# Recognizing a helix-and-strand surface on a Bet v I family protein

An exposed protein surface offers a binder no simple socket to fill. Nonpolar side chains must be covered closely without being crowded, and polar groups that lose their water need new partners. The site considered here, on a Bet v I/major latex protein domain-containing protein from Stephania, spreads this problem over helices, a strand and adjoining loops.

Target sequence: MRGNLSTELVVKAPAHEIWGAISSPQTPHLILTLLPNLFEKIEIVKGHGGVGSILHVVLSKGSPEPREWMEEFVEINNEKKLKRIRMIQGGFLDLGFNFYENVFEITEIDECSCIYKSSVIYEADDNKFSASAPLVSAASAWGIPYAIANHIMERKDM

Starting minibinder, 64 residues: MRFPPEIKINKNDKGDTLVSVYFIPEETADEVRKLARKHGFMKAVWNLEPDVYVVNVFIKKEKQ

Predicted starting complex, target first:
Amino acid sequence: MRGNLSTELVVKAPAHEIWGAISSPQTPHLILTLLPNLFEKIEIVKGHGGVGSILHVVLSKGSPEPREWMEEFVEINNEKKLKRIRMIQGGFLDLGFNFYENVFEITEIDECSCIYKSSVIYEADDNKFSASAPLVSAASAWGIPYAIANHIMERKDM
Amino acid sequence: MRFPPEIKINKNDKGDTLVSVYFIPEETADEVRKLARKHGFMKAVWNLEPDVYVVNVFIKKEKQ
């Protein structure tokens, strides 16, 4: 079983500002500040926040399982404003998933606005997928875009 | 709220449907959960911040 789930936010902020927030080594700290109800931990355990960096992610207690995994930044393309994040250990991989990625893409509309697209791409064993089915588009895939977009837009309203 | 509520419908390669309801208040999230339960659909709920929720509802394709 395979799926590709996506949504797009129209953000009234320059694309380079949204991309700067997403591509920064400080993004884990920012996300923890913006989404304390969702995340307990987002920690770089290998690398410096660029391509090849490995992160340990823990969702807040009370969140649906899976709540803990390791992920890798497998692509950060400044020209395309694209970041690809692959789950590499734990999480859905313990639940019969063979593949799970979250992809962020920022597309400029004009100097003051952009589209923040978030996609989840997955492959799972058919006989194990049903227990996890409502969980695949987890709040990290949508919560992070929502929080970062609001943060940048609030800063501009000041 | 800078982003209004949104419904996104996605299908997998088996034709199953995932309905995602984004950025809704708690009362609306409770209504979506109750509706999913009434029809026997699997669901998951996340709280992003006070009174901002996401609900996923999974609808398995019926066999013909």

All structures and effects described here come from computation and interface scores, not from experiment. Each step makes one or two substitutions in the template, the best binder so far, and is judged against it.

## Step 1: Y22A

Y22A is predicted to improve binding greatly. Tyr22, on the binder's second strand, touches target Thr7 and both packs against and hydrogen-bonds to target Trp142. Alanine keeps only the Trp142 packing, but binder Glu6 and Lys8 now reach that indole, and binder Ser20 hydrogen-bonds to it. The bulky phenol probably kept these neighbours away. This variant becomes the template.

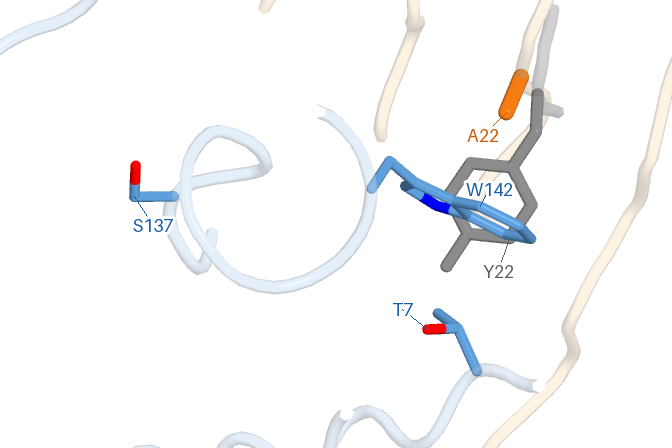
Y22A beside target Thr7, Ser137 and Trp142, with the old side chain gray, the new one orange and target residues blue. Dashes in these pictures mark polar contacts in a single prediction; the text follows the consensus of the predictions, so the two can differ.

## Step 2: W46Y + P50N

W46Y + P50N is predicted to be tolerated, with no appreciable change. On the binder's third strand, tyrosine retains tryptophan's contacts with target Pro64, Ser137 and Ala138, trading Val136 for a hydrogen bond to the Leu135 backbone. Binder loop position 50 only grazes target Asn37 in either form. The exchange appears even, and the template stays.

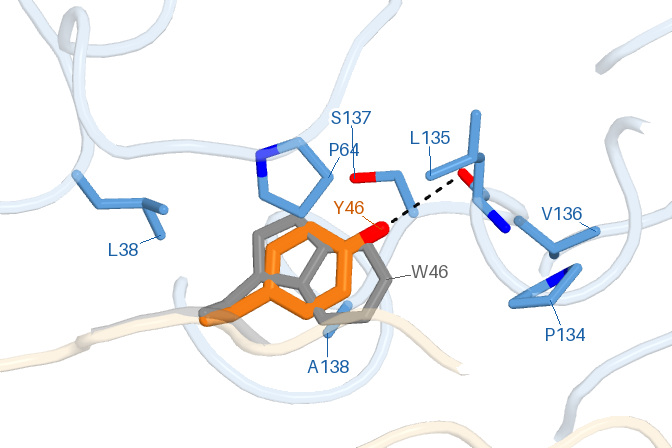
W46Y among target Leu38, Pro64 and residues 134 to 138.

## Step 3: N12Y + V54W

The predicted effect of N12Y + V54W is strongly negative. Binder residue 12, on the first strand, moves from target Met1 to Leu5 and Phe129; residue 54, on the fourth, keeps target Trp142 but exchanges Ala138 for Thr7. Binder Asp13 loses its hydrogen bonds to the backbone of target Arg2. Added bulk may disturb the fit, though neither substitution can be singled out.

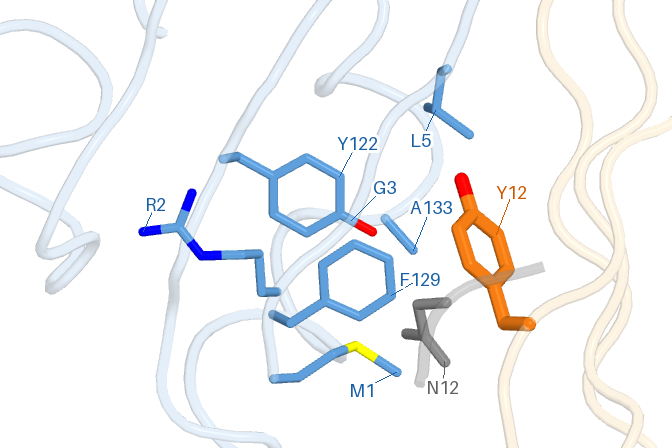
N12Y near target Met1, Arg2, Leu5 and Phe129.

## Step 4: N12S + F58I

N12S + F58I is far inferior by the score. Binder Asn12 rests on target Met1, and Phe58, on the fourth strand, covers target Pro134 and Leu135. Neither smaller replacement makes a lasting contact, and binder Asp13 loses its backbone pairing with target Arg2. Either shortening could be responsible.

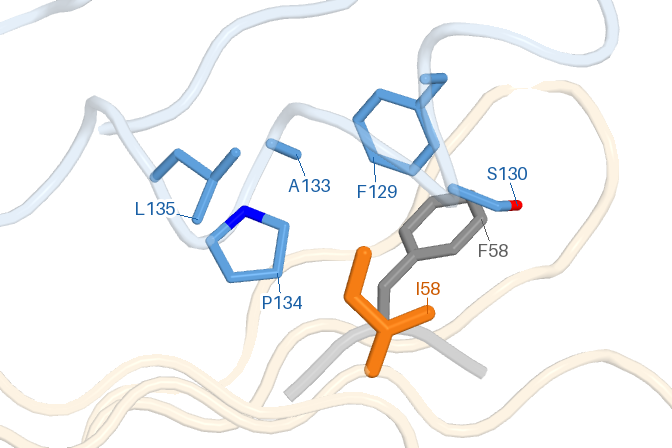
F58I facing target Phe129, Ser130, Pro134 and Leu135.

## Step 5: A44L

A44L is predicted to be highly damaging. On the binder's third strand, leucine meets the same target residues as alanine, Pro64 and Leu135, while binder Asn56 shifts its hydrogen bond from the target's Val136 backbone to Ser137. These small changes hardly explain the penalty; the space may suit only a small side chain.

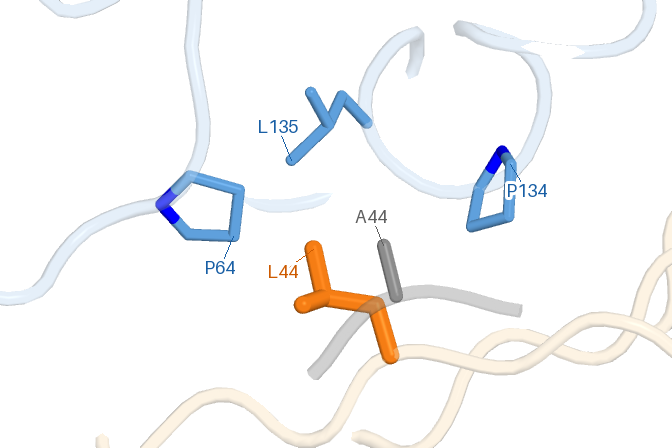
A44L against target Pro64, Pro134 and Leu135.

## Step 6: R2F

R2F is predicted to impair binding severely. Arg2, in the binder's N-terminal loop, lies along target helix residues Asn150, Met153 and Glu154 and forms a salt bridge with Asp157. Phenylalanine has only a backbone hydrogen bond to Asn150, and neighbouring binder Phe3 loses target Leu9, Ala149 and Met153. The nonpolar ring seems to unseat the loop from this largely polar patch.

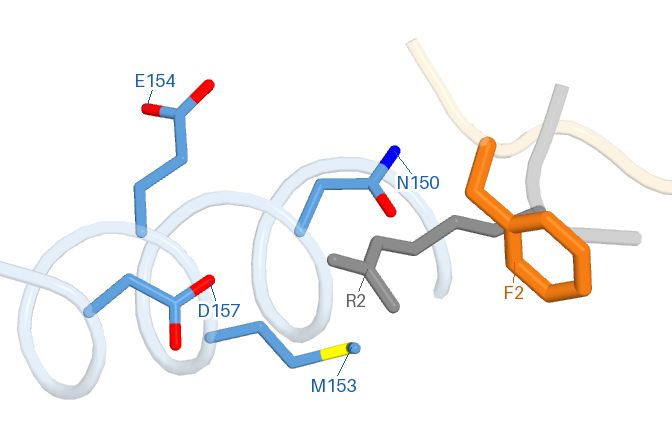
R2F alongside target Asn150, Met153, Glu154 and Asp157.

## Step 7: F3L

By the score, F3L is level with the template, which is retained. In the same binder loop, leucine preserves packing on target Tyr146, Ala149 and Met153, loses Leu9, and meets Asn150 through a backbone hydrogen bond. Binder Arg2 gains a salt bridge to target Glu154. An aliphatic group apparently can replace the ring here.

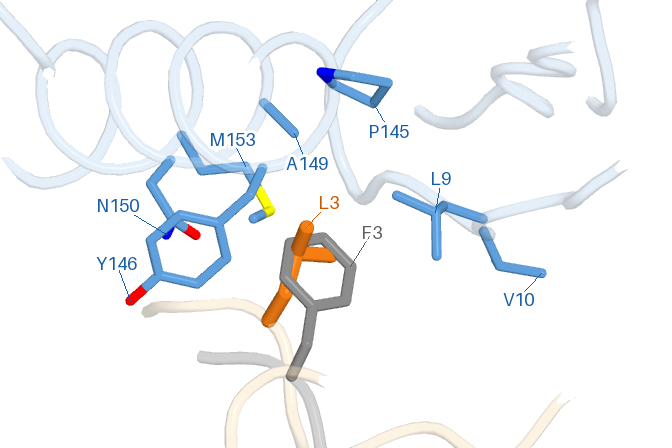
F3L near target Leu9, Tyr146, Ala149 and Met153.

## Step 8: R2H + P50E

For R2H + P50E, the predicted effect is neutral. Binder His2 still packs on target Asn150 and Met153, without reaching Glu154 or Asp157, and binder Glu50 has no persistent partner. The salt bridge to Asp157 therefore seems dispensable. The template is unchanged.

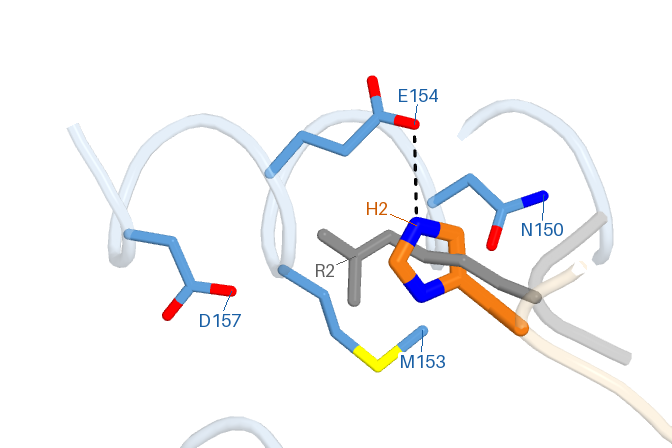
R2H with target Asn150, Met153, Glu154 and Asp157.

## Step 9: S20P

S20P is predicted to be severely damaging. Ser20, on the binder's second strand, touches target Leu5 and hydrogen-bonds to Trp142. The variant cannot be placed on the target with confidence, so its contacts are unknown. Proline lacks both the hydroxyl and the backbone NH, and may distort the strand.

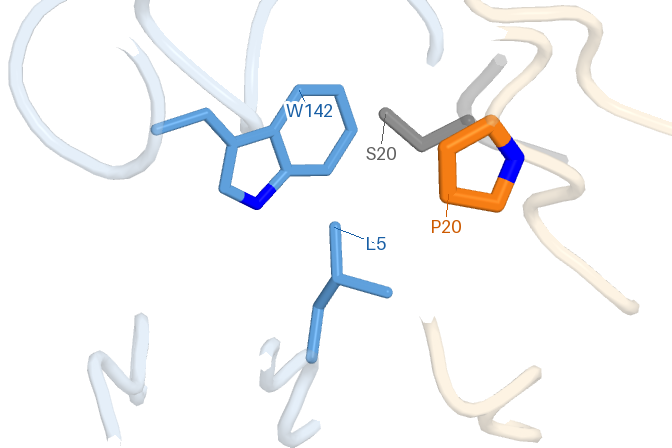
S20P near target Leu5 and Trp142.

## Step 10: F3Q

F3Q is inferior by the score. The binder's Phe3 spans target Leu9, Tyr146, Ala149, Asn150 and Met153, whereas glutamine retains only Tyr146. Since leucine is tolerated, the likely shortcoming is a polar amide on a mostly hydrophobic patch.

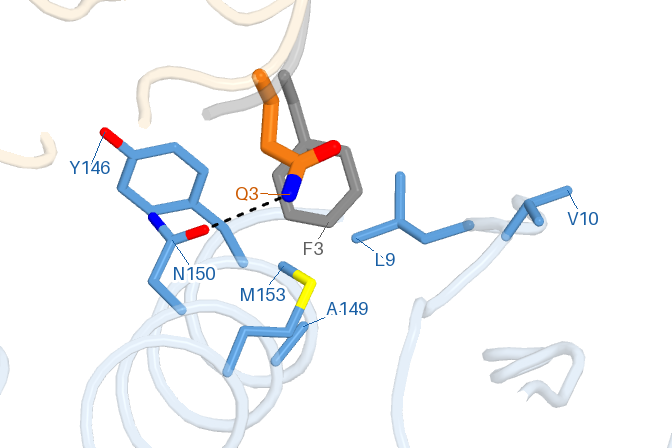
F3Q facing target Leu9, Tyr146, Ala149, Asn150 and Met153.

## Step 11: R2E + V57K

R2E + V57K is predicted to impair binding greatly, and no reliable binding arrangement emerges. Glutamate in the binder's loop could be repelled by target Glu154 and Asp157. Lysine replaces a fourth-strand valine that scarcely meets target Leu135, and might disturb the binder's own fold. The two effects cannot be separated.

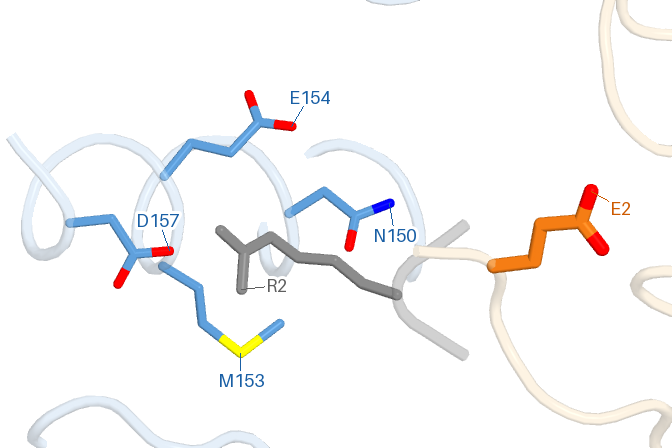
R2E, with the variant laid onto the earlier design's pose, near target Glu154 and Asp157.

## Step 12: E6R + L18I

E6R + L18I is predicted to be advantageous. On the binder's first strand, arginine packs on target Trp142 as glutamate does, and a cation may suit the electron-rich indole better. On the second strand, residue 18 switches from target Leu5 to Val136, with a β-branched side chain well suited to a sheet. Either or both may supply the gain, and the pair enters the template.

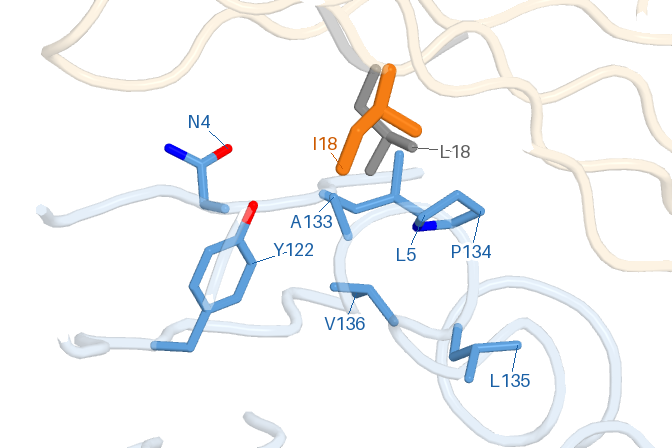
L18I near target Leu5, Leu135 and Val136.

## Step 13: R2Q + A22M

The predicted effect of R2Q + A22M is negative and large. Binder Gln2 keeps target Asn150 and Met153 but loses Glu154. Binder Met22 still touches target Trp142, yet binder Arg6 and Lys8 lose that ring. This recalls the apparent crowding by Tyr22, although the glutamine may also contribute.

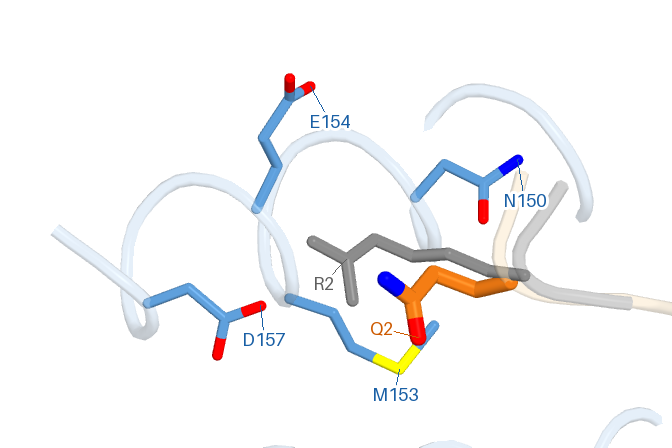
R2Q beside target Asn150, Met153, Glu154 and Asp157.

## Step 14: K8T + F58H

K8T + F58H is predicted to impair binding. Lys8, on the binder's first strand, lies against target Thr7 and Trp142, while the shorter threonine only brushes the surface. In this template binder Phe58 covers target Phe129, Ser130 and Pro134; the more polar histidine meets only Leu135. Both losses of packing plausibly matter.

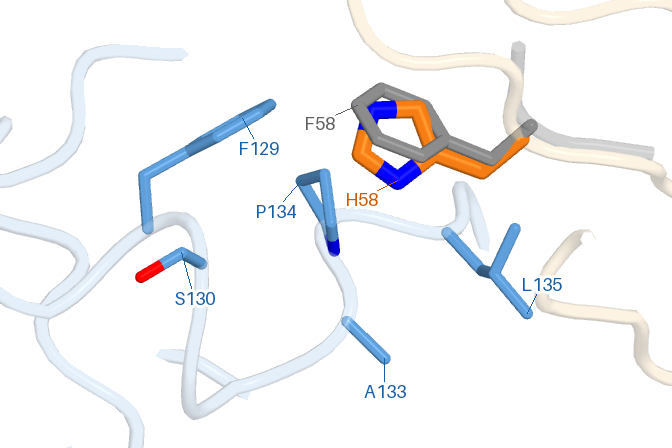
F58H near target Phe129, Ser130, Pro134 and Leu135.

## Step 15: S20E

By the score, S20E is far inferior. Binder Glu20 hydrogen-bonds to target Ser137 as well as Trp142 but leaves Leu5, and binder Lys8 and Asn10 lose target Thr7 and Asn4, respectively. The extra bond probably cannot repay the cost of fitting a longer, charged group where serine sat.

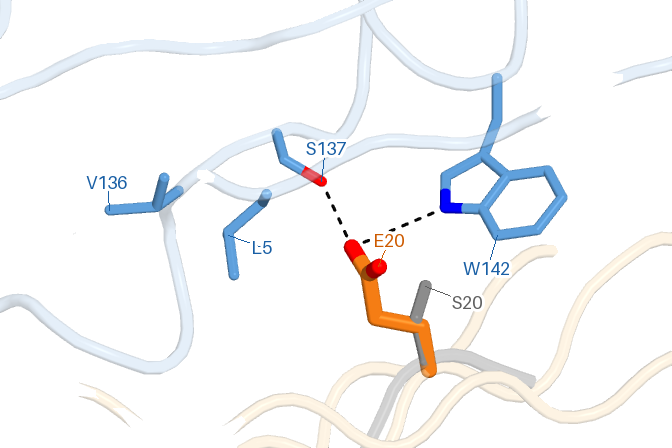
S20E among target Leu5, Val136, Ser137 and Trp142.

## Step 16: R2T + W46Y

R2T + W46Y is predicted to be damaging. Binder Thr2 gives up arginine's packing along the target helix and only skims Tyr146 and Asn150. Binder Tyr46 again bonds to the target's Leu135 backbone, but loses Leu38, Val136 and Ser137. Its earlier tolerance points toward threonine as the cause, though the template and accompanying substitution differ.

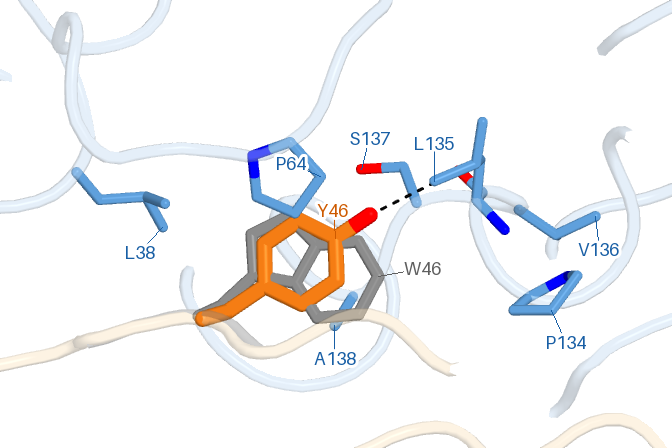
W46Y with target Leu38, Pro64 and residues 134 to 138.

## Step 17: E49R

E49R has a negative predicted effect. Glu49, on the binder's third strand, both packs against and hydrogen-bonds to target Tyr146; arginine keeps only the packing. A carboxylate readily accepts a bond from a phenolic hydroxyl, which guanidinium cannot do. Contacts along the target's first strand also shift, so the lost bond may be only part of the cause.

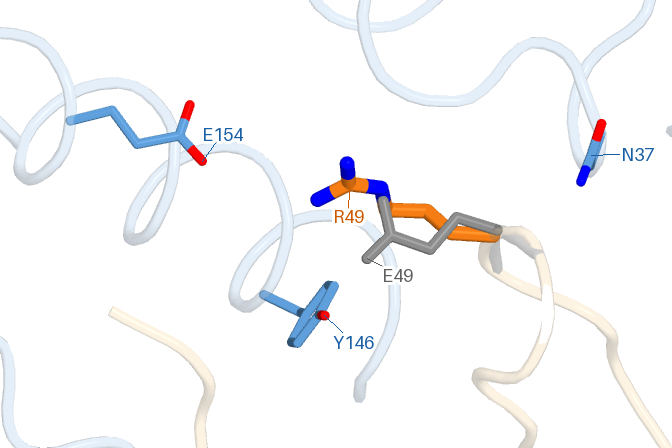
E49R near target Asn37, Tyr146 and Glu154.

## Step 18: F58I

On its own, F58I is predicted to impair binding. Like histidine, isoleucine at this binder position abandons target Phe129, Ser130 and Pro134 for Leu135. Hydrophobicity alone thus seems insufficient, and the reach of the phenyl ring appears to count. The larger penalty in step 4 may partly reflect N12S, although that template was different.

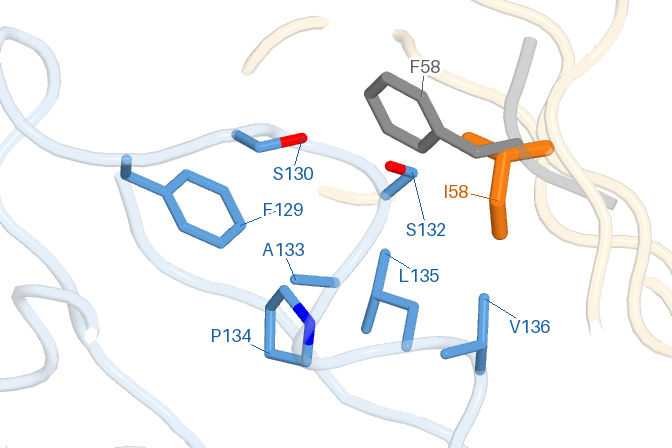
F58I alongside target Phe129, Ser130, Pro134 and Leu135.

## Step 19: F23M

F23M is inferior by the score. Phe23, on the binder's second strand, bridges target Leu9, Trp142 and Tyr146. Methionine keeps the two aromatic partners but loses Leu9, which binder Arg6 now touches. A flexible thioether probably fills this aromatic corner less well than a rigid ring.

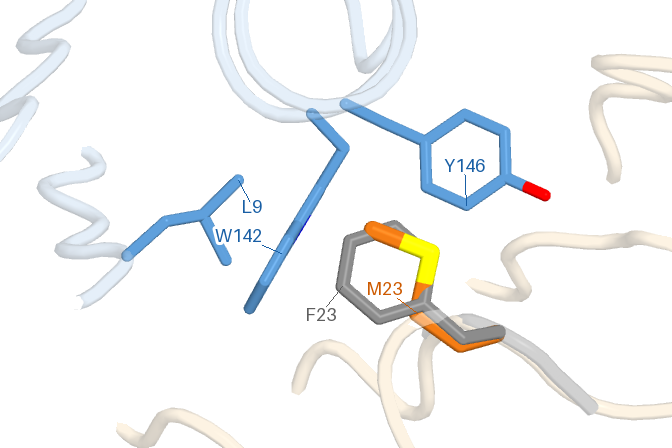
F23M beside target Leu9, Trp142 and Tyr146.

## The final design

The best design is the template from step 12, carrying Y22A + E6R + L18I. It is far superior to the starting binder by the score, and its interface is predicted with confidence.

Final sequence: MRFPPRIKINKNDKGDTIVSVAFIPEETADEVRKLARKHGFMKAVWNLEPDVYVVNVFIKKEKQ

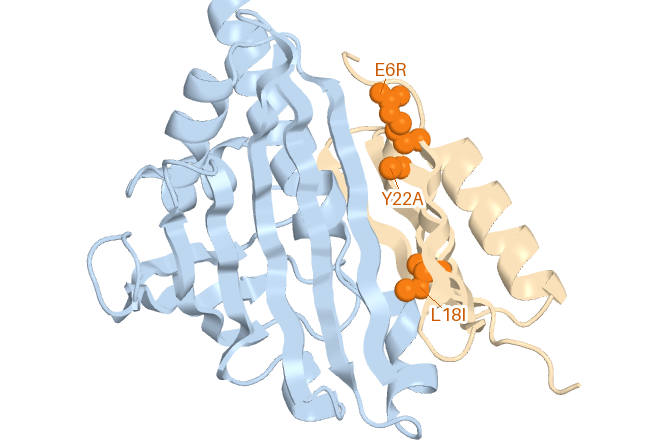
The final complex, with the target pale blue, the binder pale orange and side chains that differ from the start as orange spheres.

## What this target wants from a binder

The predictions favor surrounding target Trp142 with several side chains. On the binder, this means alanine at 22, a small hydrogen-bonding serine at 20, and long chains such as Arg6 and Lys8. Arg6 is favored together with Ile18, which meets target Val136.

Around that centre, they favor broad nonpolar contacts. Binder position 3 accepts phenylalanine or leucine against target Tyr146, Ala149 and Met153, while positions 23 and 58 do best with phenylalanine. Position 46 suits tryptophan, and possibly tyrosine, beside target Pro64 and Ala138, and position 44 appears to need a small residue.

At the polar margins, they favor arginine, or perhaps histidine, at binder position 2, and glutamate at 49 to bond with target Tyr146. The best design also retains Asn12 and the backbone pairing of Asp13 with target Arg2.

The changes to avoid in the binder are bulk at 22 or 44, proline or glutamate at 20, phenylalanine at 2, glutamine at 3 and arginine at 49. Enlarging 12 and 54 together is also disfavored. On this surface, a side chain is best judged by its own contacts and by those it allows its neighbours to make.